Engineer: The target is a DUF4406 domain-containing protein: MDIKKIYISGKITGLPVREAIAKFRSAAEKIRRFGFEPVSPFDNGLPLEADWAEHIGKDISLLLRCDAIYLLDDYEKSEGARIELCIALHRRMPVFMNVRPKLGFFSVQTFEDYDKEKV

The starting nanobody, numbered sequentially along its chain, is: DVQLVESGGGLVQPGGSLRLSCAYSGSLNGYFLLDWYRQAPGKERELVAGIYRLGGSTADSTNYADSVKGRFTISRDSAKNTVYLQMNSLKPEDTAVYYCNAERISASGDYNYWGQGTQVTVSS

This is the structural model for those sequences.
Amino acid sequence: MDIKKIYISGKITGLPVREAIAKFRSAAEKIRRFGFEPVSPFDNGLPLEADWAEHIGKDISLLLRCDAIYLLDDYEKSEGARIELCIALHRRMPVFMNVRPKLGFFSVQTFEDYDKEKV
Amino acid sequence: DVQLVESGGGLVQPGGSLRLSCAYSGSLNGYFLLDWYRQAPGKERELVAGIYRLGGSTADSTNYADSVKGRFTISRDSAKNTVYLQMNSLKPEDTAVYYCNAERISASGDYNYWGQGTQVTVSS
């Protein structure tokens, strides 16, 4: 599988705005460092007044044009991120995280592990 | 591209009030932070207040510098494409050039759009 674009999924609403920005930028920087193109919900291009339904719909459209999903640690606390993960799993998209969880209901990779396993 | 035009600055006595306006034009598509900054002579530009709406929230979120909390109120009127800064109980230390800023947030970096600034002078 040729992975090029990776969607960043995590909590945005309910956080101090500067903290939300910083964690998505940190994720994007890591994705670029491993040679991929990050895709962020911060780039969904919606008008300032867009409602939640418009956001989740557009963000799903962005996700579906990516090759993989990168889950931030707080994804379980976000309804939008949980929906995005559900769609990614249904589509059998690779799932990346910063640290592999001990127990999980789905397969997870780290970028470090993926990089070591390339031929 | 976003263009910002401030107005409403002027000379006011201590304890007085002013309302600054920032009219924005162009497309605000994407995540934007709409902020007021100020810069006093010989000092660095500092954040005064910000307003934003995240992920389809039904209301704007706001934040304020500690020095202005309880005295200043940021608001916006989307129908008029305008951000306001209501400044009450003004003090001489509020004297500065006030700038409107729109910061577009992106995974690849930030794009900042600045107005020309409007002078606020608080003096007896």

Analyst: The structures are modelled, so every effect on binding is a prediction rather than a measurement.

Engineer: Binder Leu34, in CDR1, only grazes target Leu48. What does leucine 34 to phenylalanine do?

Analyst: Predicted affinity rises, and this mutant becomes the incumbent. Phe34 rests against target Leu48, as binder Tyr24 and Phe32 now do, while binder Arg76 loses that contact. Binder Tyr31 also gains a hydrogen bond to target His55. The larger ring probably helps enclose the target's hydrophobic leucine.

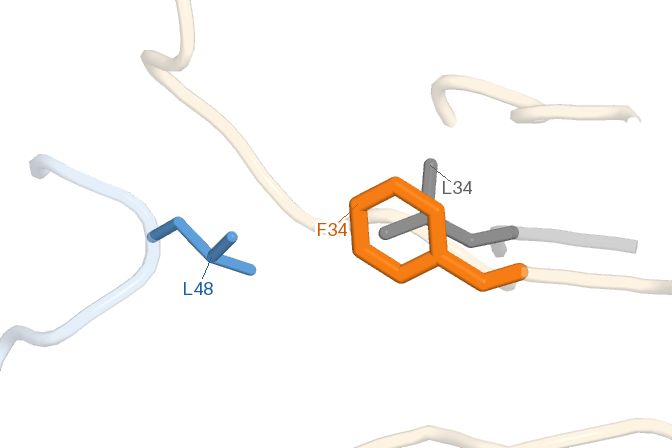
Leucine 34 to phenylalanine beside target Leu48, with the old side chain gray, the new one orange and the target blue. Here and below, any dashes link polar atoms that lie close in one sampled model; the text counts only contacts that most of the models share.

Engineer: Binder Asn29 brushes the target loop at Gly45, Leu46 and Pro47. What about asparagine 29 to threonine?

Analyst: It is predicted to weaken binding, so Asn29 stays. Threonine brushes the same residues, leaving the loss unexplained by the contacts.

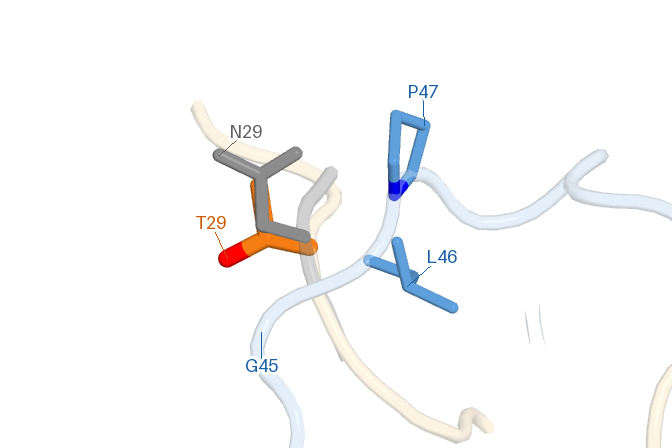
Asparagine 29 to threonine near target Gly45, Leu46 and Pro47.

Engineer: In CDR2, binder Tyr52 lies against target Val17. How does tyrosine 52 to methionine fare?

Analyst: It is predicted to strengthen binding and joins Phe34 in the incumbent. Met52 keeps target Val17 and also reaches Ile21 and Phe42, suggesting that a flexible, nonpolar chain fits this hydrophobic patch better than a rigid ring. Elsewhere, binder Asp35 gains a salt bridge to target Arg18, while binder Gly109 loses a backbone hydrogen bond to target Arg25.

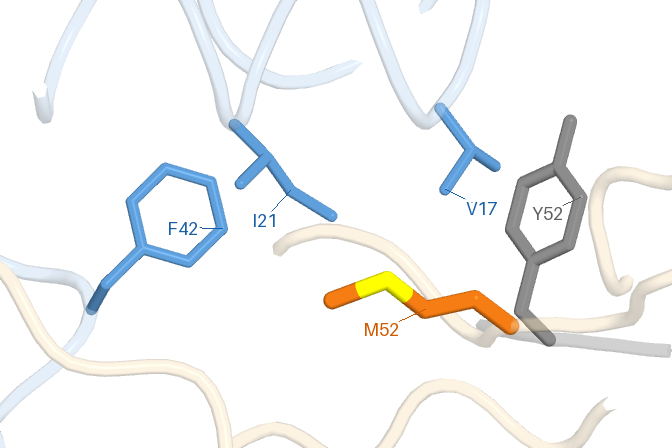
Tyrosine 52 to methionine with target Val17, Ile21 and Phe42.

Engineer: Binder Gly56 skims target Ala50, Asp51, Trp52 and His55. What follows from glycine 56 to alanine?

Analyst: Predicted affinity falls, and glycine stays. Alanine does pack against target Asp51 and Trp52, so the cost may lie in crowding or lost backbone freedom.

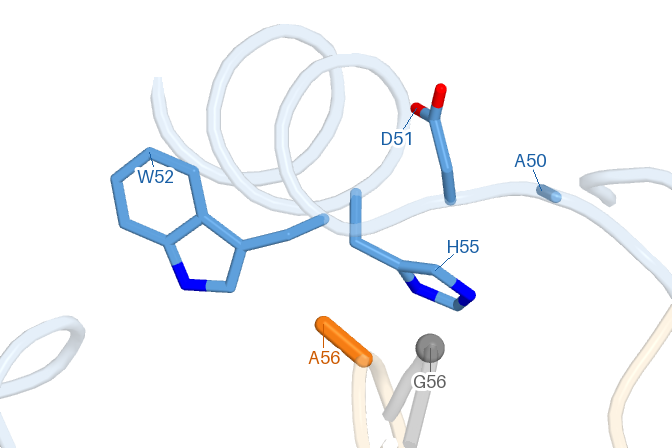
Glycine 56 to alanine near target Ala50, Asp51, Trp52 and His55.

Engineer: In CDR3, binder Gly109 hardly reaches target Arg25. And glycine 109 to aspartate?

Analyst: Predicted affinity is about the same, so the incumbent stands. Despite its opposite charge, aspartate makes only marginal contact with that arginine and forms no salt bridge.

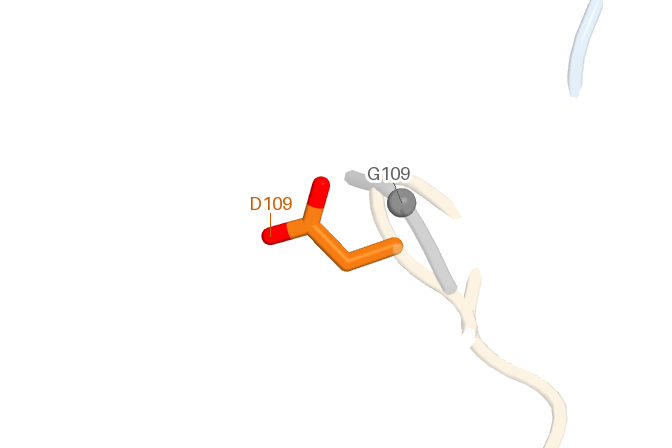
Glycine 109 to aspartate, with no target residue close enough to draw.

Engineer: Binder Tyr31 packs against target Phe42 and His55, and hydrogen-bonds to the histidine. What happens with tyrosine 31 to threonine?

Analyst: The mutation is predicted to weaken binding and is dropped. Threonine still touches target Phe42 and hydrogen-bonds to its backbone, but loses His55, probably because it is too short to span both. Binder Leu33 and Arg53 lose contacts too.

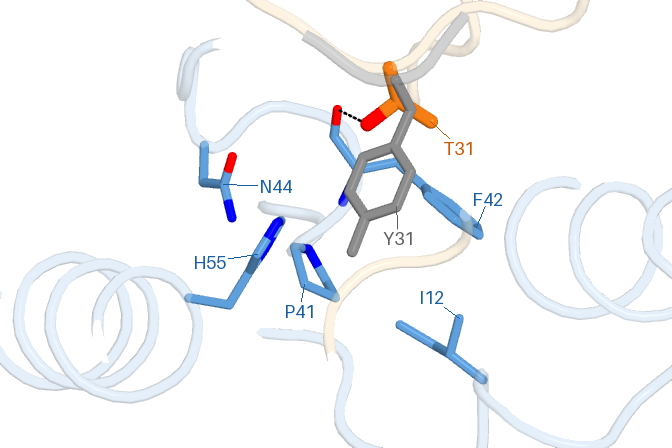
Tyrosine 31 to threonine among target Pro41, Phe42 and His55.

Engineer: What about glycine 109 to glutamine, where the binder just skirts target Arg25?

Analyst: Predicted affinity holds roughly level, and glycine remains. Glutamine scarcely meets the arginine either. Binder Leu54 picks up contact with target Thr13, to no evident benefit.

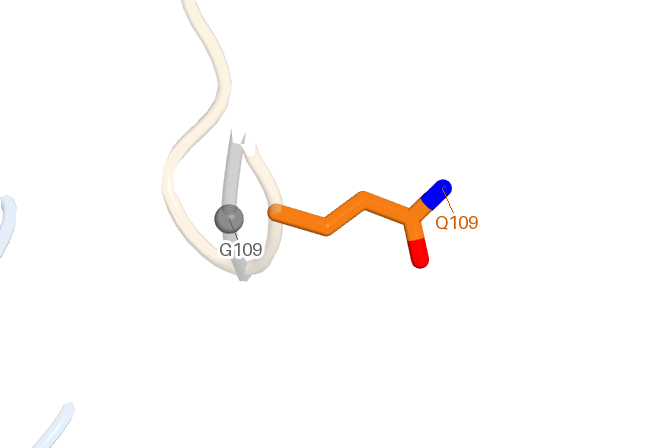
Glycine 109 to glutamine, with no target residue within drawing range.

Engineer: And tyrosine 31 to arginine, replacing the ring that lies against target Phe42 and His55?

Analyst: Predicted affinity falls sharply, so Tyr31 stays. Yet arginine keeps the packing with target Phe42 and the hydrogen bond to His55, and adds one to the backbone of Pro41. Binder Ser61 gains hydrogen bonds as well. These contacts don't explain the loss, but the threonine and arginine mutants together suggest that the site prefers an uncharged aromatic ring.

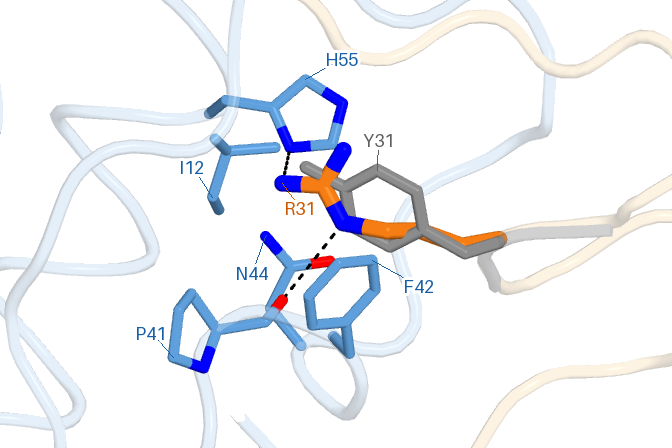
Tyrosine 31 to arginine among target Pro41, Phe42 and His55.

Engineer: How does glycine 109 to tryptophan do, at that faint contact with target Arg25?

Analyst: There is little change in predicted affinity, and the incumbent is kept. Even tryptophan hardly engages the arginine, though binder Ser108 gains a hydrogen bond to target Arg32. With acidic, polar and bulky replacements all neutral, side chains here probably point toward solvent.

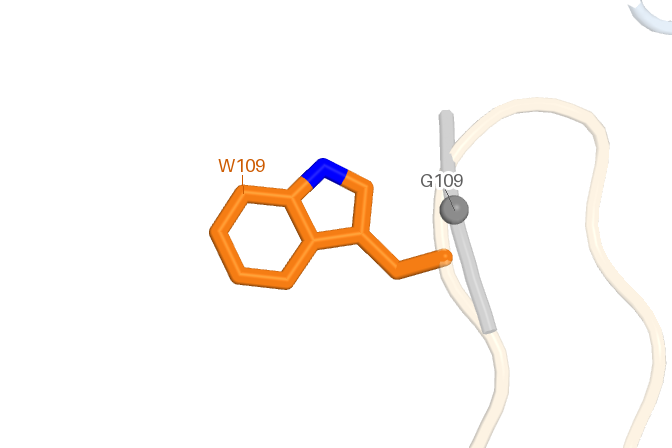
Glycine 109 to tryptophan, with no target residue near enough to show.

Engineer: Binder Ser106 hydrogen-bonds to target Asp43 and, through its backbone, to target Arg25. What does serine 106 to glutamate do?

Analyst: Predicted affinity is essentially unchanged, and serine is retained. The backbone bond survives, while the bond to target Asp43 gives way to two neighboring negative charges. That looks unfavorable, and the contacts don't show why it is tolerated.

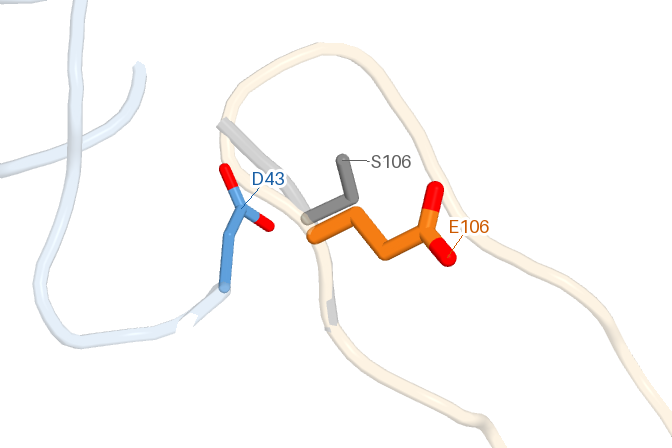
Serine 106 to glutamate beside target Asp43.

Engineer: Binder Leu33 leans on target Val17. What about leucine 33 to histidine?

Analyst: It is predicted to weaken binding greatly, so Leu33 stays. The mutant cannot be placed reliably on the target, which leaves its contacts unknown. A polar ring may be a poor substitute against this hydrophobic part of the helix.

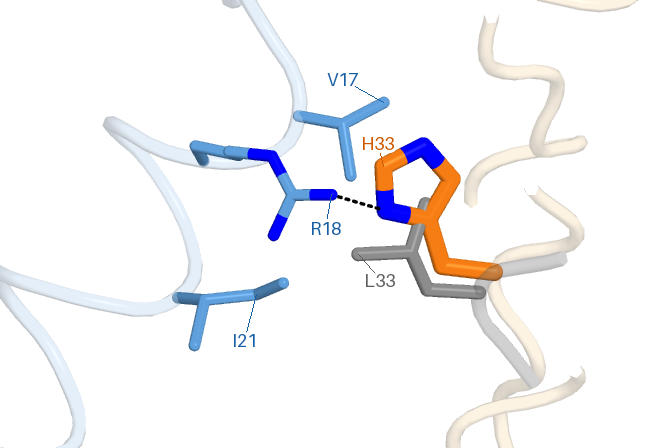
Leucine 33 to histidine near target Val17, Arg18 and Ile21.

Engineer: Binder Gly30 shares a backbone-to-backbone hydrogen bond with target Leu46. How does glycine 30 to tyrosine turn out?

Analyst: Predicted affinity falls steeply, and the mutation is discarded. Tyrosine finds no lasting contact, and the backbone bond between binder Leu28 and target Leu48 also disappears, despite some new packing elsewhere. Glycine probably lets the two loops approach closely enough to pair their backbones.

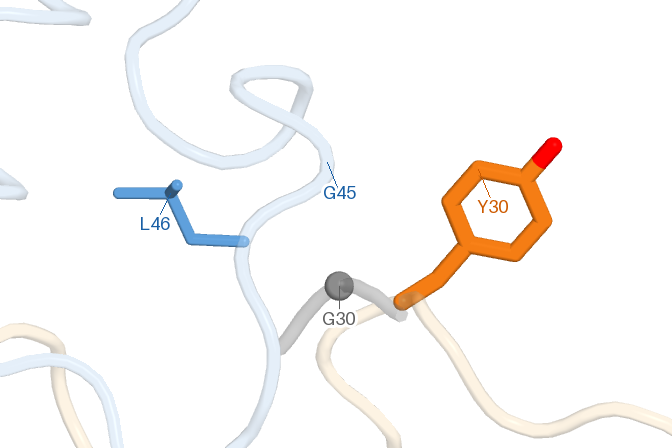
Glycine 30 to tyrosine beside target Gly45 and Leu46.

Engineer: In the incumbent, binder Phe32 touches target Leu48 only lightly. And phenylalanine 32 to proline?

Analyst: This mutation is predicted to weaken binding severely, so Phe32 remains. No trustworthy bound arrangement emerges. Proline restricts the backbone and lacks an amide hydrogen, so it may distort CDR1.

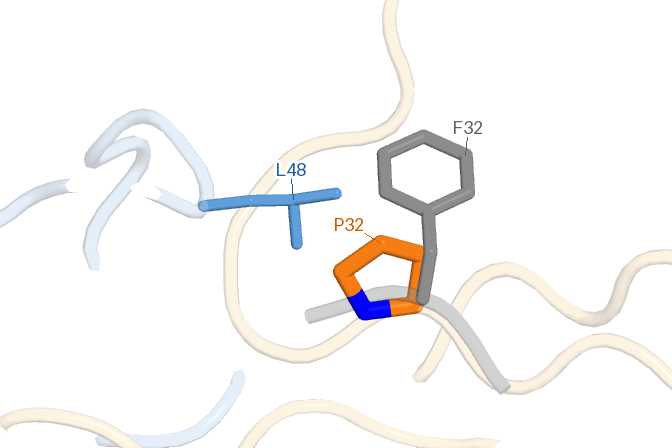
Phenylalanine 32 to proline near target Leu48.

Engineer: Binder Arg53 packs and forms a salt bridge with target Glu49, and hydrogen-bonds to the backbones of Glu49 and Ala50. What does arginine 53 to glutamate do?

Analyst: Predicted affinity falls a long way, and arginine is kept. Glutamate holds no stable contact, and binder Leu54 trades target Val17 for Thr13. Reversing the charge likely turns attraction to target Glu49 into repulsion.

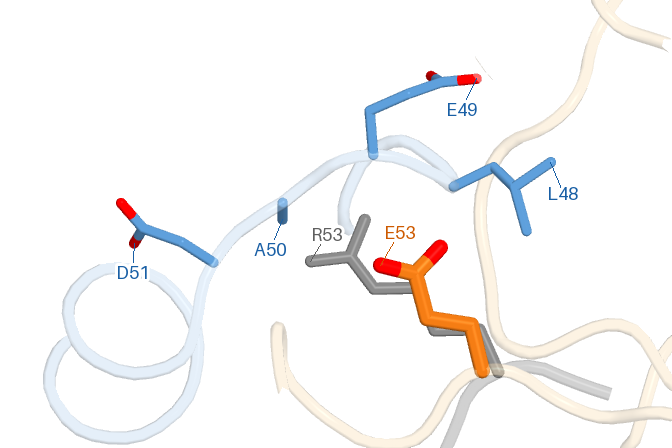
Arginine 53 to glutamate with target Leu48, Glu49, Ala50 and Asp51.

Engineer: What about glycine 56 to glutamine, where the binder passes close to target Ala50, Asp51, Trp52 and His55?

Analyst: It is predicted to weaken binding, leaving the incumbent in place. Glutamine settles against target Trp52, but as with alanine, added contact brings no benefit. This CDR2 position seems to need glycine's small size or flexibility.

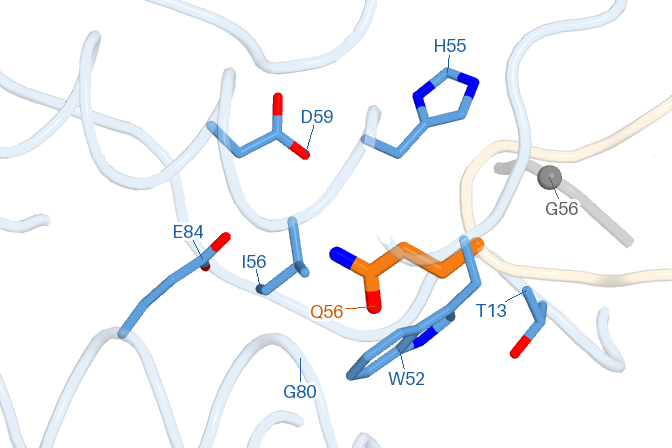
Glycine 56 to glutamine among target residues including Trp52 and His55.

Engineer: The backbone of binder Ala107 hydrogen-bonds to target Asp43. What comes of alanine 107 to serine?

Analyst: Predicted affinity rises, and the mutant becomes the incumbent. Ser107 keeps that bond, adds a backbone bond to target Arg32 and nestles against target Pro38 and Val39. Its hydroxyl bonds to target Asp43 and the Pro38 backbone, so a small polar group probably satisfies partners that a methyl cannot. Meanwhile binder Leu33 gains contact with target Ile21, and binder Arg53 retains only its salt bridge.

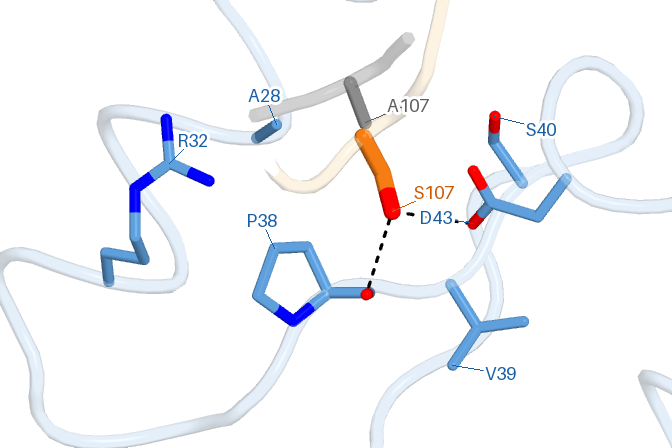
Alanine 107 to serine with target Arg32, Pro38, Val39 and Asp43.

Engineer: Which design is best overall?

Analyst: The one combining leucine 34 to phenylalanine, tyrosine 52 to methionine and alanine 107 to serine. Its predicted affinity is far above the starting design's, and its interface is modelled with confidence.

Its sequence is: DVQLVESGGGLVQPGGSLRLSCAYSGSLNGYFLFDWYRQAPGKERELVAGIMRLGGSTADSTNYADSVKGRFTISRDSAKNTVYLQMNSLKPEDTAVYYCNAERISSSGDYNYWGQGTQVTVSS

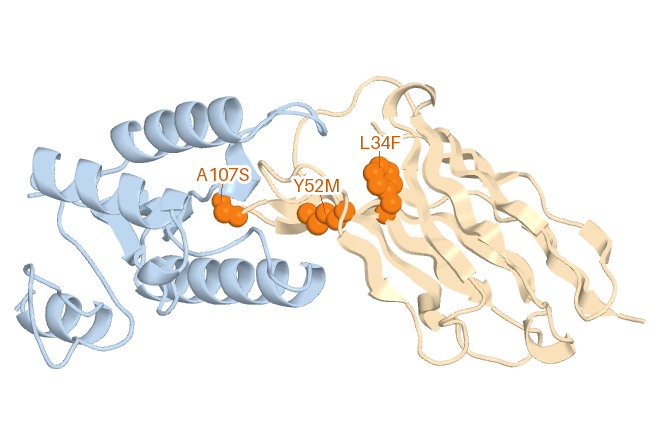
The final complex, with the target pale blue, the binder pale orange and the changed side chains as orange spheres.

Engineer: What does this target want from a binder?

Analyst: The predictions favor hydrophobic cover in two places. Binder Leu28, Phe32 and Phe34 gather around target Leu48, while binder Leu33, Met52, Leu54 and Ile105 cover the patch around target Val17, Ile21 and Phe42. An aromatic Tyr31 on the binder spans target Phe42 and His55, and a small hydroxyl side chain at binder position 107 suits target Pro38 and Asp43.

They also favor complementary charges: binder Arg53 and Arg76 against target Glu49, binder Asp35 against target Arg18, and binder Glu103 and Asp110 against target Arg25. Of these, only Arg53 is probed by a mutation.

On the binder, they argue against enlarging Gly30 or Gly56, removing the Tyr31 ring, reversing the charge at 53, or placing threonine at 29, proline at 32 or histidine at 33. Position 109 tolerates varied side chains, and 106 tolerates glutamate, with no predicted gain.